Side-chain replacements in a minibinder against a Carboxydocella CAAX protease self-immunity protein

The surface this binder covers is mostly helical and mostly hydrophobic, a stretch of leucines and aromatic rings with a few arginines along its edge. It belongs to a CAAX protease self-immunity protein from Carboxydocella, possibly just one domain of it, and a 79-residue minibinder lays two helices across it. All the structures and binding outcomes here are computational predictions, not measurements.

Target sequence: MEMMAAALAAVIAWSVNRRTQTESGWRTAILLAPLIEELAKTGFAKILSAQVLPVHLYFGLIEAIYDAWAKPERHLLPALLSLLSHGFFGYLTVKSGILAALFAHFSWNGLIWYMQRRRQNAGNILL

Starting binder: MSKLGVTPLEGMAFLLGPTITILENLLRVMQRVLARLPPGSPAAENLEEDIEELKEIIQGAKDFRRDIKKVLAAEEAAS

In silico complex, binder last:
Amino acid sequence: MEMMAAALAAVIAWSVNRRTQTESGWRTAILLAPLIEELAKTGFAKILSAQVLPVHLYFGLIEAIYDAWAKPERHLLPALLSLLSHGFFGYLTVKSGILAALFAHFSWNGLIWYMQRRRQNAGNILL
Amino acid sequence: MSKLGVTPLEGMAFLLGPTITILENLLRVMQRVLARLPPGSPAAENLEEDIEELKEIIQGAKDFRRDIKKVLAAEEAAS
């Protein structure tokens, strides 16, 4: 059931993310996408009576496989980061509740955005 | 949002600490694996590139957390 819950969460999150990315900027990437993903992972885990942490780990694996397929050059680091980050979000959900996982996920996506801007600007970035 | 007792920036700053720790632990593991690979092999070269990228990510995360804390401090001083 865990793998099914993760697959359903990935389909829902991917569908919503595809629609919003074409029309929105950083607020969608940093806040809305993590919100949808965390709600879907934990929501489908509950609906299917699956364990939350394994669902998050399978979601991270699915994401890692998709990224490797889309960009087949050396992708070990992205795969490791995907597994670690979603494992961390799952751990936080179980130990501290979904809000802690949301803030950690916001931090992760915010960091990606920050690094992209920093590289483009070749200088400091203000928040 | 203030009803939650934590703004998104405050939550992000708090969670970046453990995030940086996790990334630093991954870096240590990758460096130990590298030490066991034949020098100059394709696997070692690929891992070295990933290690350098992870170092950049870790430094970026530390800088991001510092910048968030500066924004939070400025907001507090203005209120």

At the start, the binder's first helix runs from the target's Phe103 and Ser107, past Trp108 and Phe88, to Leu84, Leu80 and Leu77. The second returns from the target's Leu77 to Leu111 and Tyr114, forming salt bridges with Arg74, Arg119 and Arg118. Each candidate is built on the running best and compared with it.

Val71Ala is likely a wash. Neither valine nor alanine at this position in the second helix holds a steady contact with the target, so the trimmed methyl groups presumably have little to contribute. The starting design remains the running best.

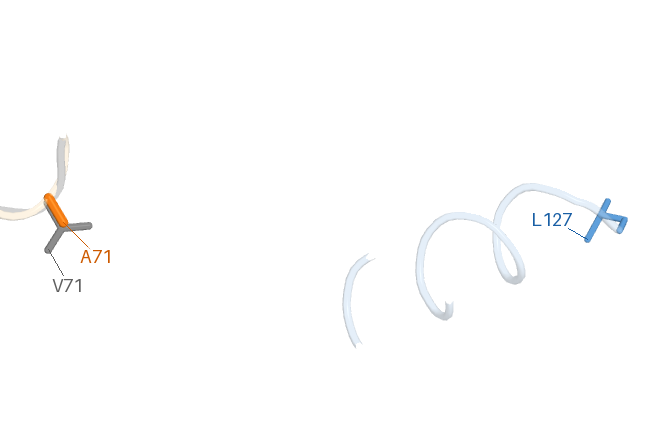
Val71Ala near the target's Leu127, with the old side chain in gray, the new one in orange and target residues in blue. Throughout, dashed lines are the polar contacts of just the one model drawn; some don't hold up in repeat predictions, and the text doesn't count them.

By the model's reckoning, the Gly60Ala variant is about as good a binder as the running best. The glycine only grazes the target's Leu111, Tyr114, Met115 and Arg118, whereas alanine rests against Met115, as the binder's Ile57 now does too. There seems to be room for a methyl group but no clear reward, and glycine stays.

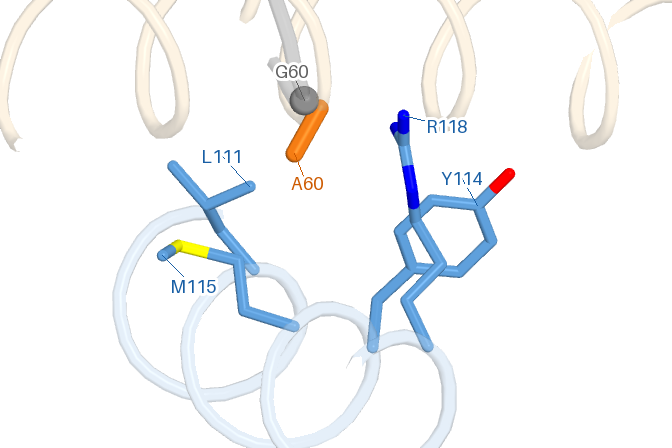
Gly60Ala with the target's Leu111, Tyr114, Met115 and Arg118.

Predicted binding with Ile68Arg worsens sharply. Neither side chain steadily touches the target, so local contacts do not explain it. Farther off, a few contacts form with the target's Ile30 and His75, while binder Leu26 leaves target Leu80 and binder Glu49 loses its salt bridge to Arg74. The arginine may be disturbing how the whole binder sits.

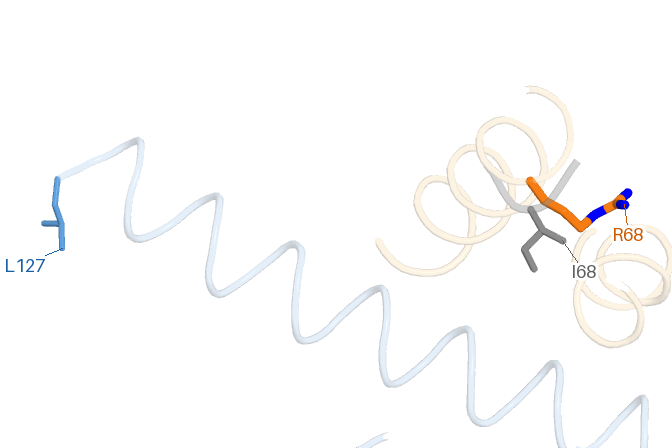
Ile68Arg near the target's Leu127.

As far as binding the target goes, Leu26Thr + Ala61Val is predicted to be very detrimental. In the running best, the binder's Leu26 lies against the target's Leu80 and Leu84, and its Ala61 against Leu111. The candidate cannot be placed reliably on the target. Threonine is short and polar for a leucine patch, and valine may crowd the alanine's place, but the two effects cannot be separated.

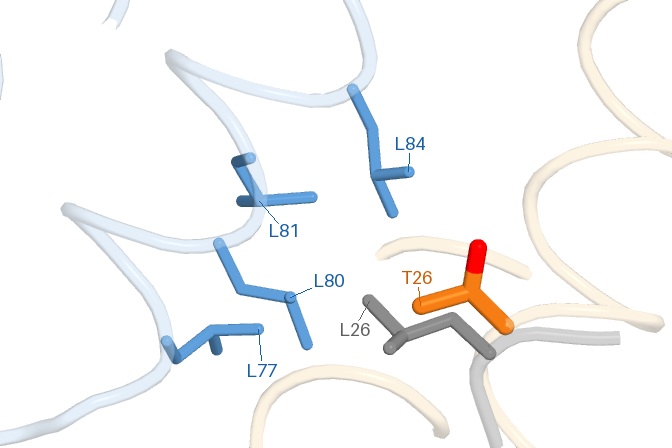
Leu26Thr with the target's Leu77, Leu80, Leu81 and Leu84.

Glu56His + Gly60Pro is likely a major setback. No trustworthy arrangement of the complex emerges. Histidine removes the carboxylate that paired with the target's Arg119, and proline, lacking a backbone amide hydrogen, tends to bend a helix such as this one. Either could be responsible.

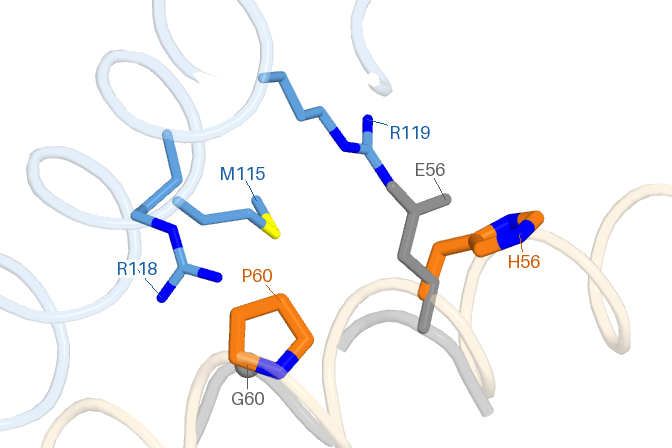
Gly60Pro + Glu56His with the target's Met115, Arg118 and Arg119.

The Met12Asn variant is, by the model's reckoning, a much weaker binder than the running best. Methionine, in the first helix, lies against the target's Phe106 and Ser107, and its backbone hydrogen bonds to Ser107. Asparagine stays on the serine and adds a hydrogen bond, but gives up Phe106, while the binder's Leu16 comes off Ser107. An extra polar bond seems poor payment for that lost packing.

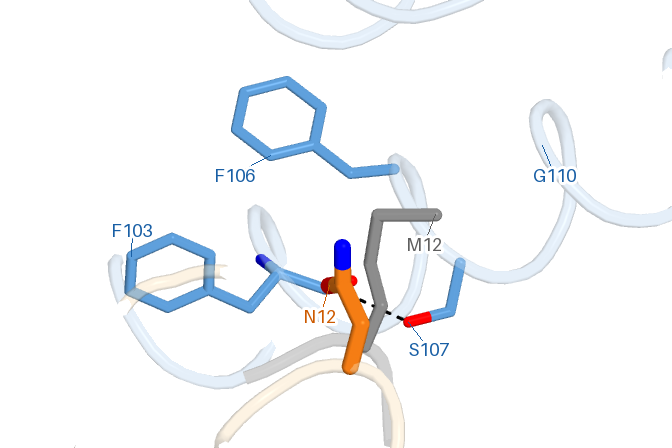
Met12Asn with the target's Phe103, Phe106, Ser107 and Gly110.

Modelled binding with Pro8Arg + Leu15Phe improves. The binder's Leu15 covered the target's Phe103 and Ala104; phenylalanine keeps both and extends to Leu92 and Ala100. Proline only skimmed Phe103, and arginine brushes it along with the target's Trp26 and Leu31. Binder Pro18 also settles on target Phe88, though binder Glu53 loses its salt bridge to Arg119. Fuller coverage of a hydrophobic hollow is a plausible cause, but neither replacement can claim the gain alone. Both enter the running best.

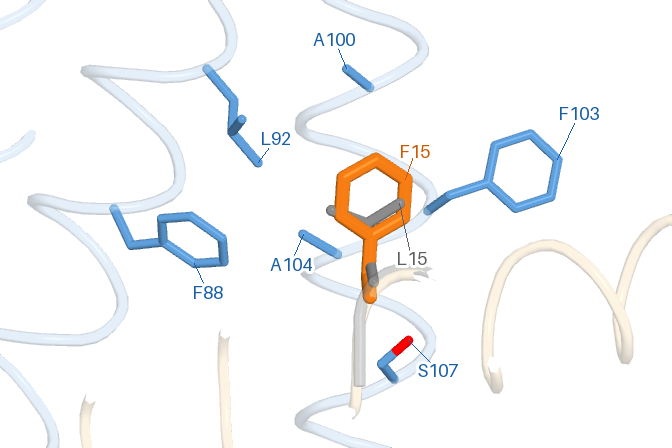
Leu15Phe with the target's Phe88, Leu92, Ala100, Phe103, Ala104 and Ser107.

For binding the target, Phe64Lys is expected to be highly detrimental. The phenylalanine, on the second helix, sits against the target's Gly110, Leu111, Tyr114 and Leu126, and with lysine the model finds no dependable docking. A glycine leaves a flat spot on a helix that suits a ring, and a flexible, charged chain is probably a poor substitute.

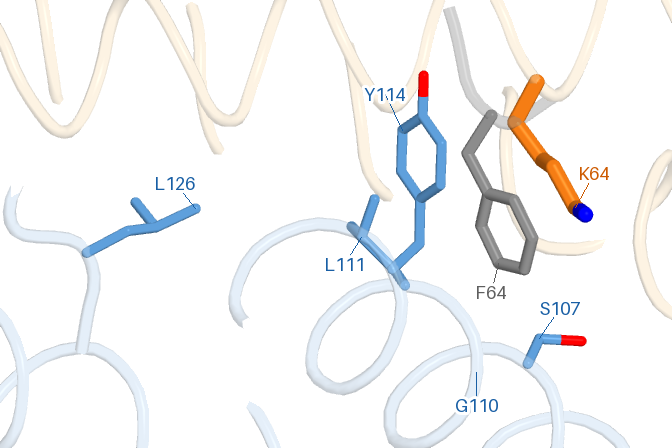
Phe64Lys with the target's Ser107, Gly110, Leu111, Tyr114 and Leu126.

Phe15Trp is likely a setback. Tryptophan keeps the phenylalanine's contacts with the target's Leu92, Ala100, Phe103 and Ala104 and reaches Phe88 too, but the binder's Pro18 loses its own hold on Phe88. The larger ring may simply be displacing a neighbor.

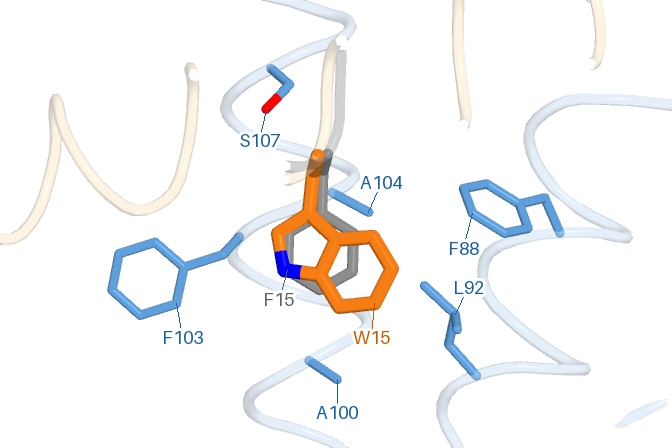
Phe15Trp with the target's Phe88, Leu92, Ala100, Phe103, Ala104 and Ser107.

The model reckons the Phe15Tyr + Phe64Ile variant a far weaker binder than the running best. Tyrosine touches the same target residues as phenylalanine did, though it brings a hydroxyl to a nonpolar site. Isoleucine keeps the target's Leu111 and Tyr114 but loses Gly110 and Leu126. Binder Ile57 gains Leu111 and Met115, while binder Asp63 and Asp67 let go of Tyr114 and the salt bridge to Arg118 breaks. The visible damage clusters around the isoleucine, but the tyrosine may share the blame.

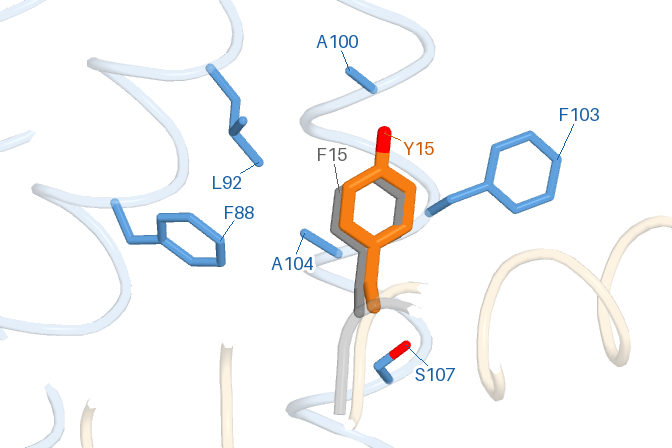
Phe15Tyr with the target's Phe88, Leu92, Ala100, Phe103, Ala104 and Ser107.

Computed binding with Met12Leu worsens greatly. Leucine keeps the target's Phe106 and the backbone hydrogen bond to Ser107 but no longer packs against that serine, and binder Glu53 regains Arg119 to no avail. Asparagine held one of methionine's packing partners and leucine holds the other, which suggests that it takes a long, unbranched chain to span both.

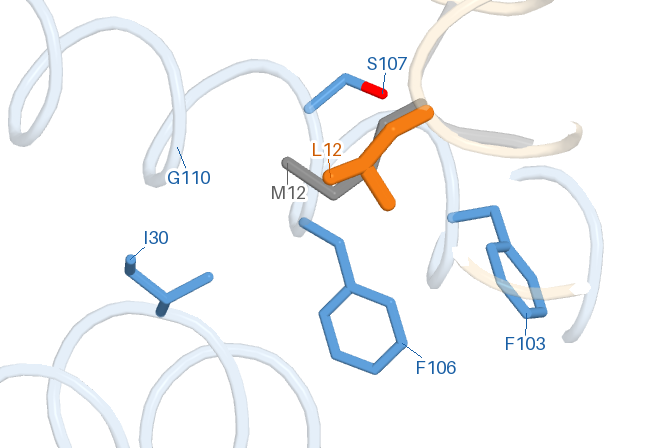
Met12Leu with the target's Ile30, Phe103, Phe106, Ser107 and Gly110.

Where binding is concerned, Ile68Val is predicted to be strongly detrimental. In this running best the isoleucine rests on the target's Leu126, and the shorter valine has no steady contact, while binder Glu49 picks up target Arg74. Since arginine also did badly when this position had no contact to lose, isoleucine may additionally support the binder's own structure.

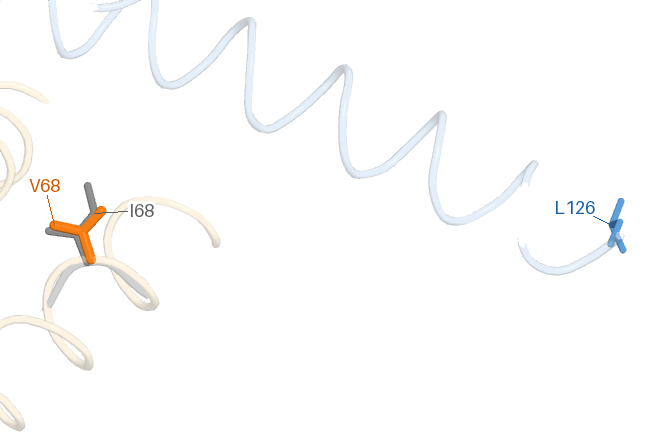
Ile68Val with the target's Leu126.

Leu54Phe is likely a severe setback. The leucine meets the target's Leu77, as do the binder's Met30, Asp50 and Glu53, and with phenylalanine the binding mode becomes uncertain. A rigid ring may be too bulky for this crowded junction of the two helices.

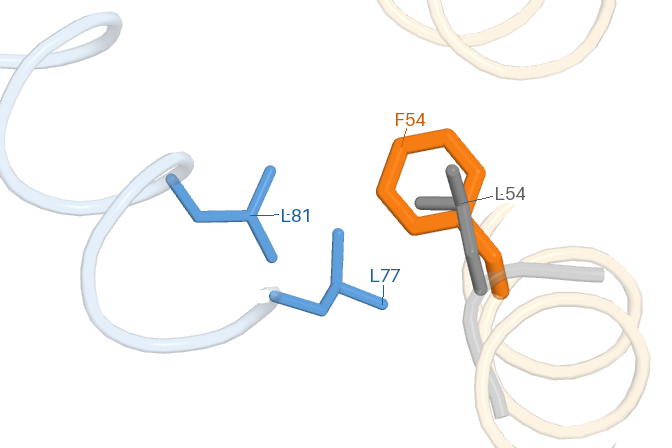
Leu54Phe with the target's Leu77 and Leu81.

In the model's estimate, the Gly11Thr variant is a much weaker binder than the running best. Glycine, in the first helix, scarcely meets the target's Phe103 and Ser107. Threonine does lean on Phe103, but binder Met12 loses target Phe106 and binder Pro18 loses Phe88. Branching so close to the backbone may nudge the helix out of place.

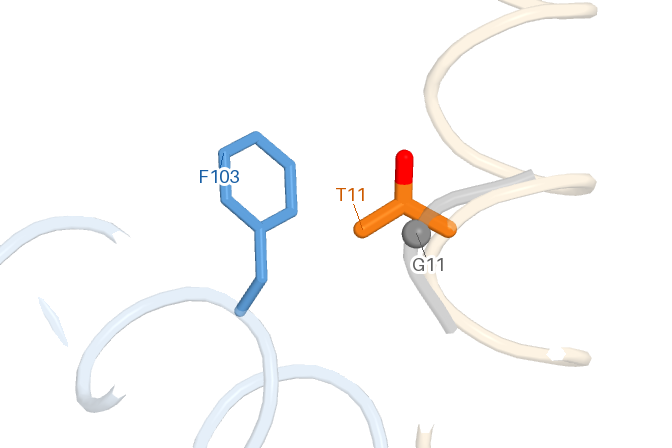
Gly11Thr with the target's Phe103.

Predicted binding with Gly11Glu improves. Glutamate also turns the glycine's glancing touch into packing on the target's Phe103, but it leaves its neighbors' contacts intact, and binder Asp67 gains packing on target Tyr114. Its unbranched stem favors a helix and can probably lie along the ring without pushing the binder away. Glu11 joins the running best.

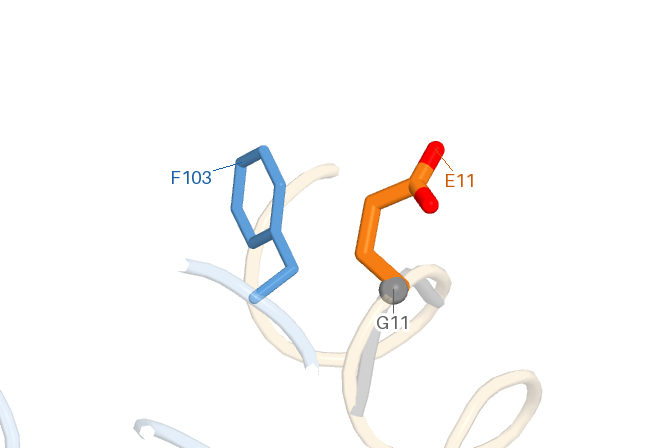
Gly11Glu with the target's Phe103.

As for binding the target, Arg8Glu is expected to be detrimental. By now the arginine lies properly against the target's Trp26 and Leu31, whereas glutamate only grazes Phe103, and the binder's Leu4 moves onto that tryptophan. Arginine's reach and positive charge probably suit the indole ring better than a shorter acid does.

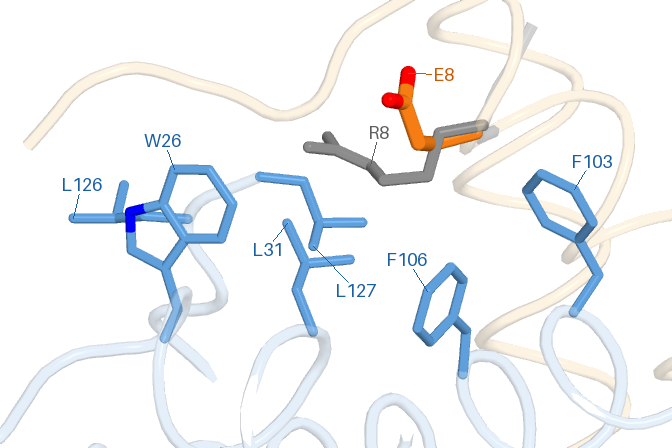
Arg8Glu with the target's Trp26, Leu31, Phe103, Phe106, Leu126 and Leu127.

Leu26Val is likely a setback. Valine hardly reaches the target's Leu80 and Leu84, on which the leucine rested, and the binder's Ile22 loses Leu84 as well. Valine is nonpolar too, so length appears to matter here, in keeping with the earlier candidate that included threonine.

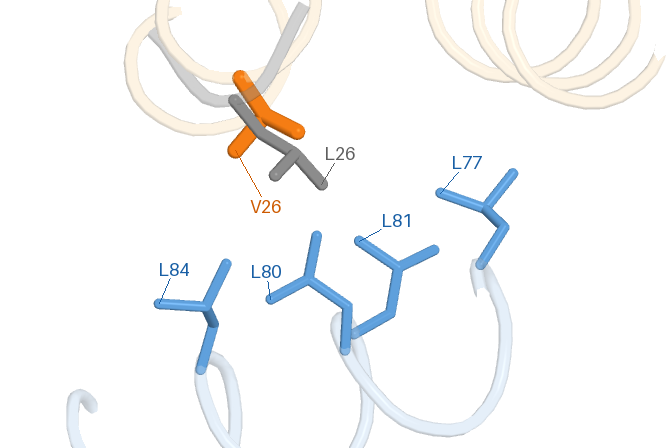
Leu26Val with the target's Leu77, Leu80, Leu81 and Leu84.

By the model's reckoning, the Phe64Tyr variant is a stronger binder than the running best. Tyrosine covers the same Gly110, Leu111, Tyr114 and Leu126 on the target, preserving the ring that lysine and isoleucine lacked. No new hydrogen bond appears, so the contacts leave the gain unexplained. Tyr64 is kept.

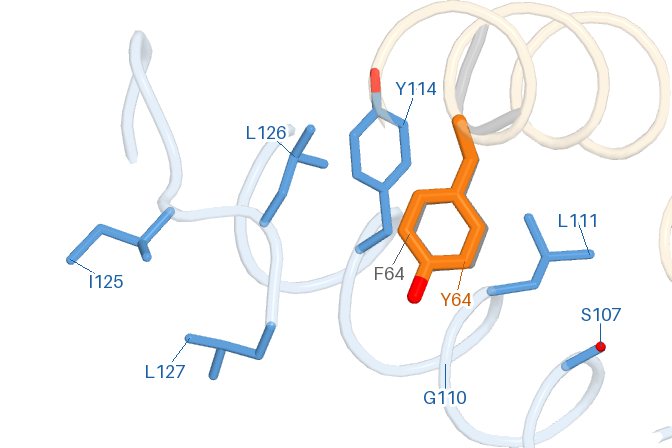
Phe64Tyr with the target's Ser107, Gly110, Leu111, Tyr114, Ile125, Leu126 and Leu127.

The best design overall carries Pro8Arg + Gly11Glu + Leu15Phe + Phe64Tyr. It is predicted to bind far better than the starting design, and its interface is modelled with confidence.

Final binder: MSKLGVTRLEEMAFFLGPTITILENLLRVMQRVLARLPPGSPAAENLEEDIEELKEIIQGAKDYRRDIKKVLAAEEAAS

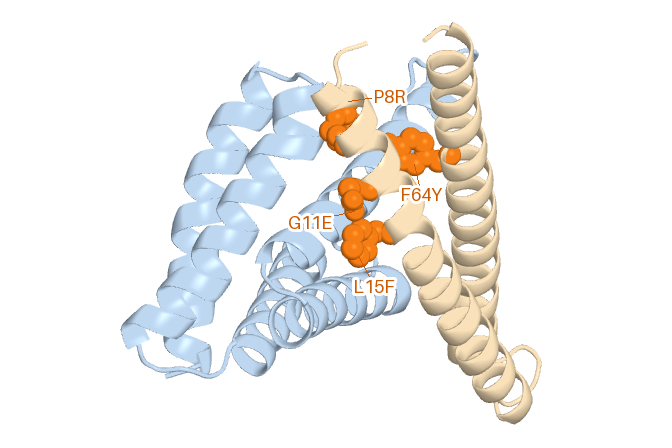
The final complex, with the target in pale blue, the binder in pale orange and the side chains that differ from the start as orange spheres.

Against this target, the predictions favor closely fitted hydrophobic packing. On the binder's first helix, that means phenylalanine at 15 in the hollow formed by the target's Leu92, Ala100, Phe103 and Ala104, methionine at 12 across Phe106 and Ser107, and leucine at 26 on Leu80 and Leu84. Long charged side chains suit the end of that helix, with arginine at 8 on the target's Trp26 and Leu31 and glutamate at 11 along Phe103.

On the second helix, they favor an aromatic ring at 64, tyrosine ahead of phenylalanine, over the target's Gly110, Leu111, Tyr114 and Leu126, together with leucine at 54 and isoleucine at 68. The binder's Glu53, Asp63 and Asp67 line the edge against the target's Arg119, Arg118 and Tyr114, although none was varied. Binder positions 60 and 71 tolerate alanine without predicted benefit. The things to avoid are shorter side chains at 12, 26 and 68, larger rings at 15, added bulk at 54, threonine at 11, an acid at 8, a positive charge at 64 or 68, and any new contact that costs a neighbor its own.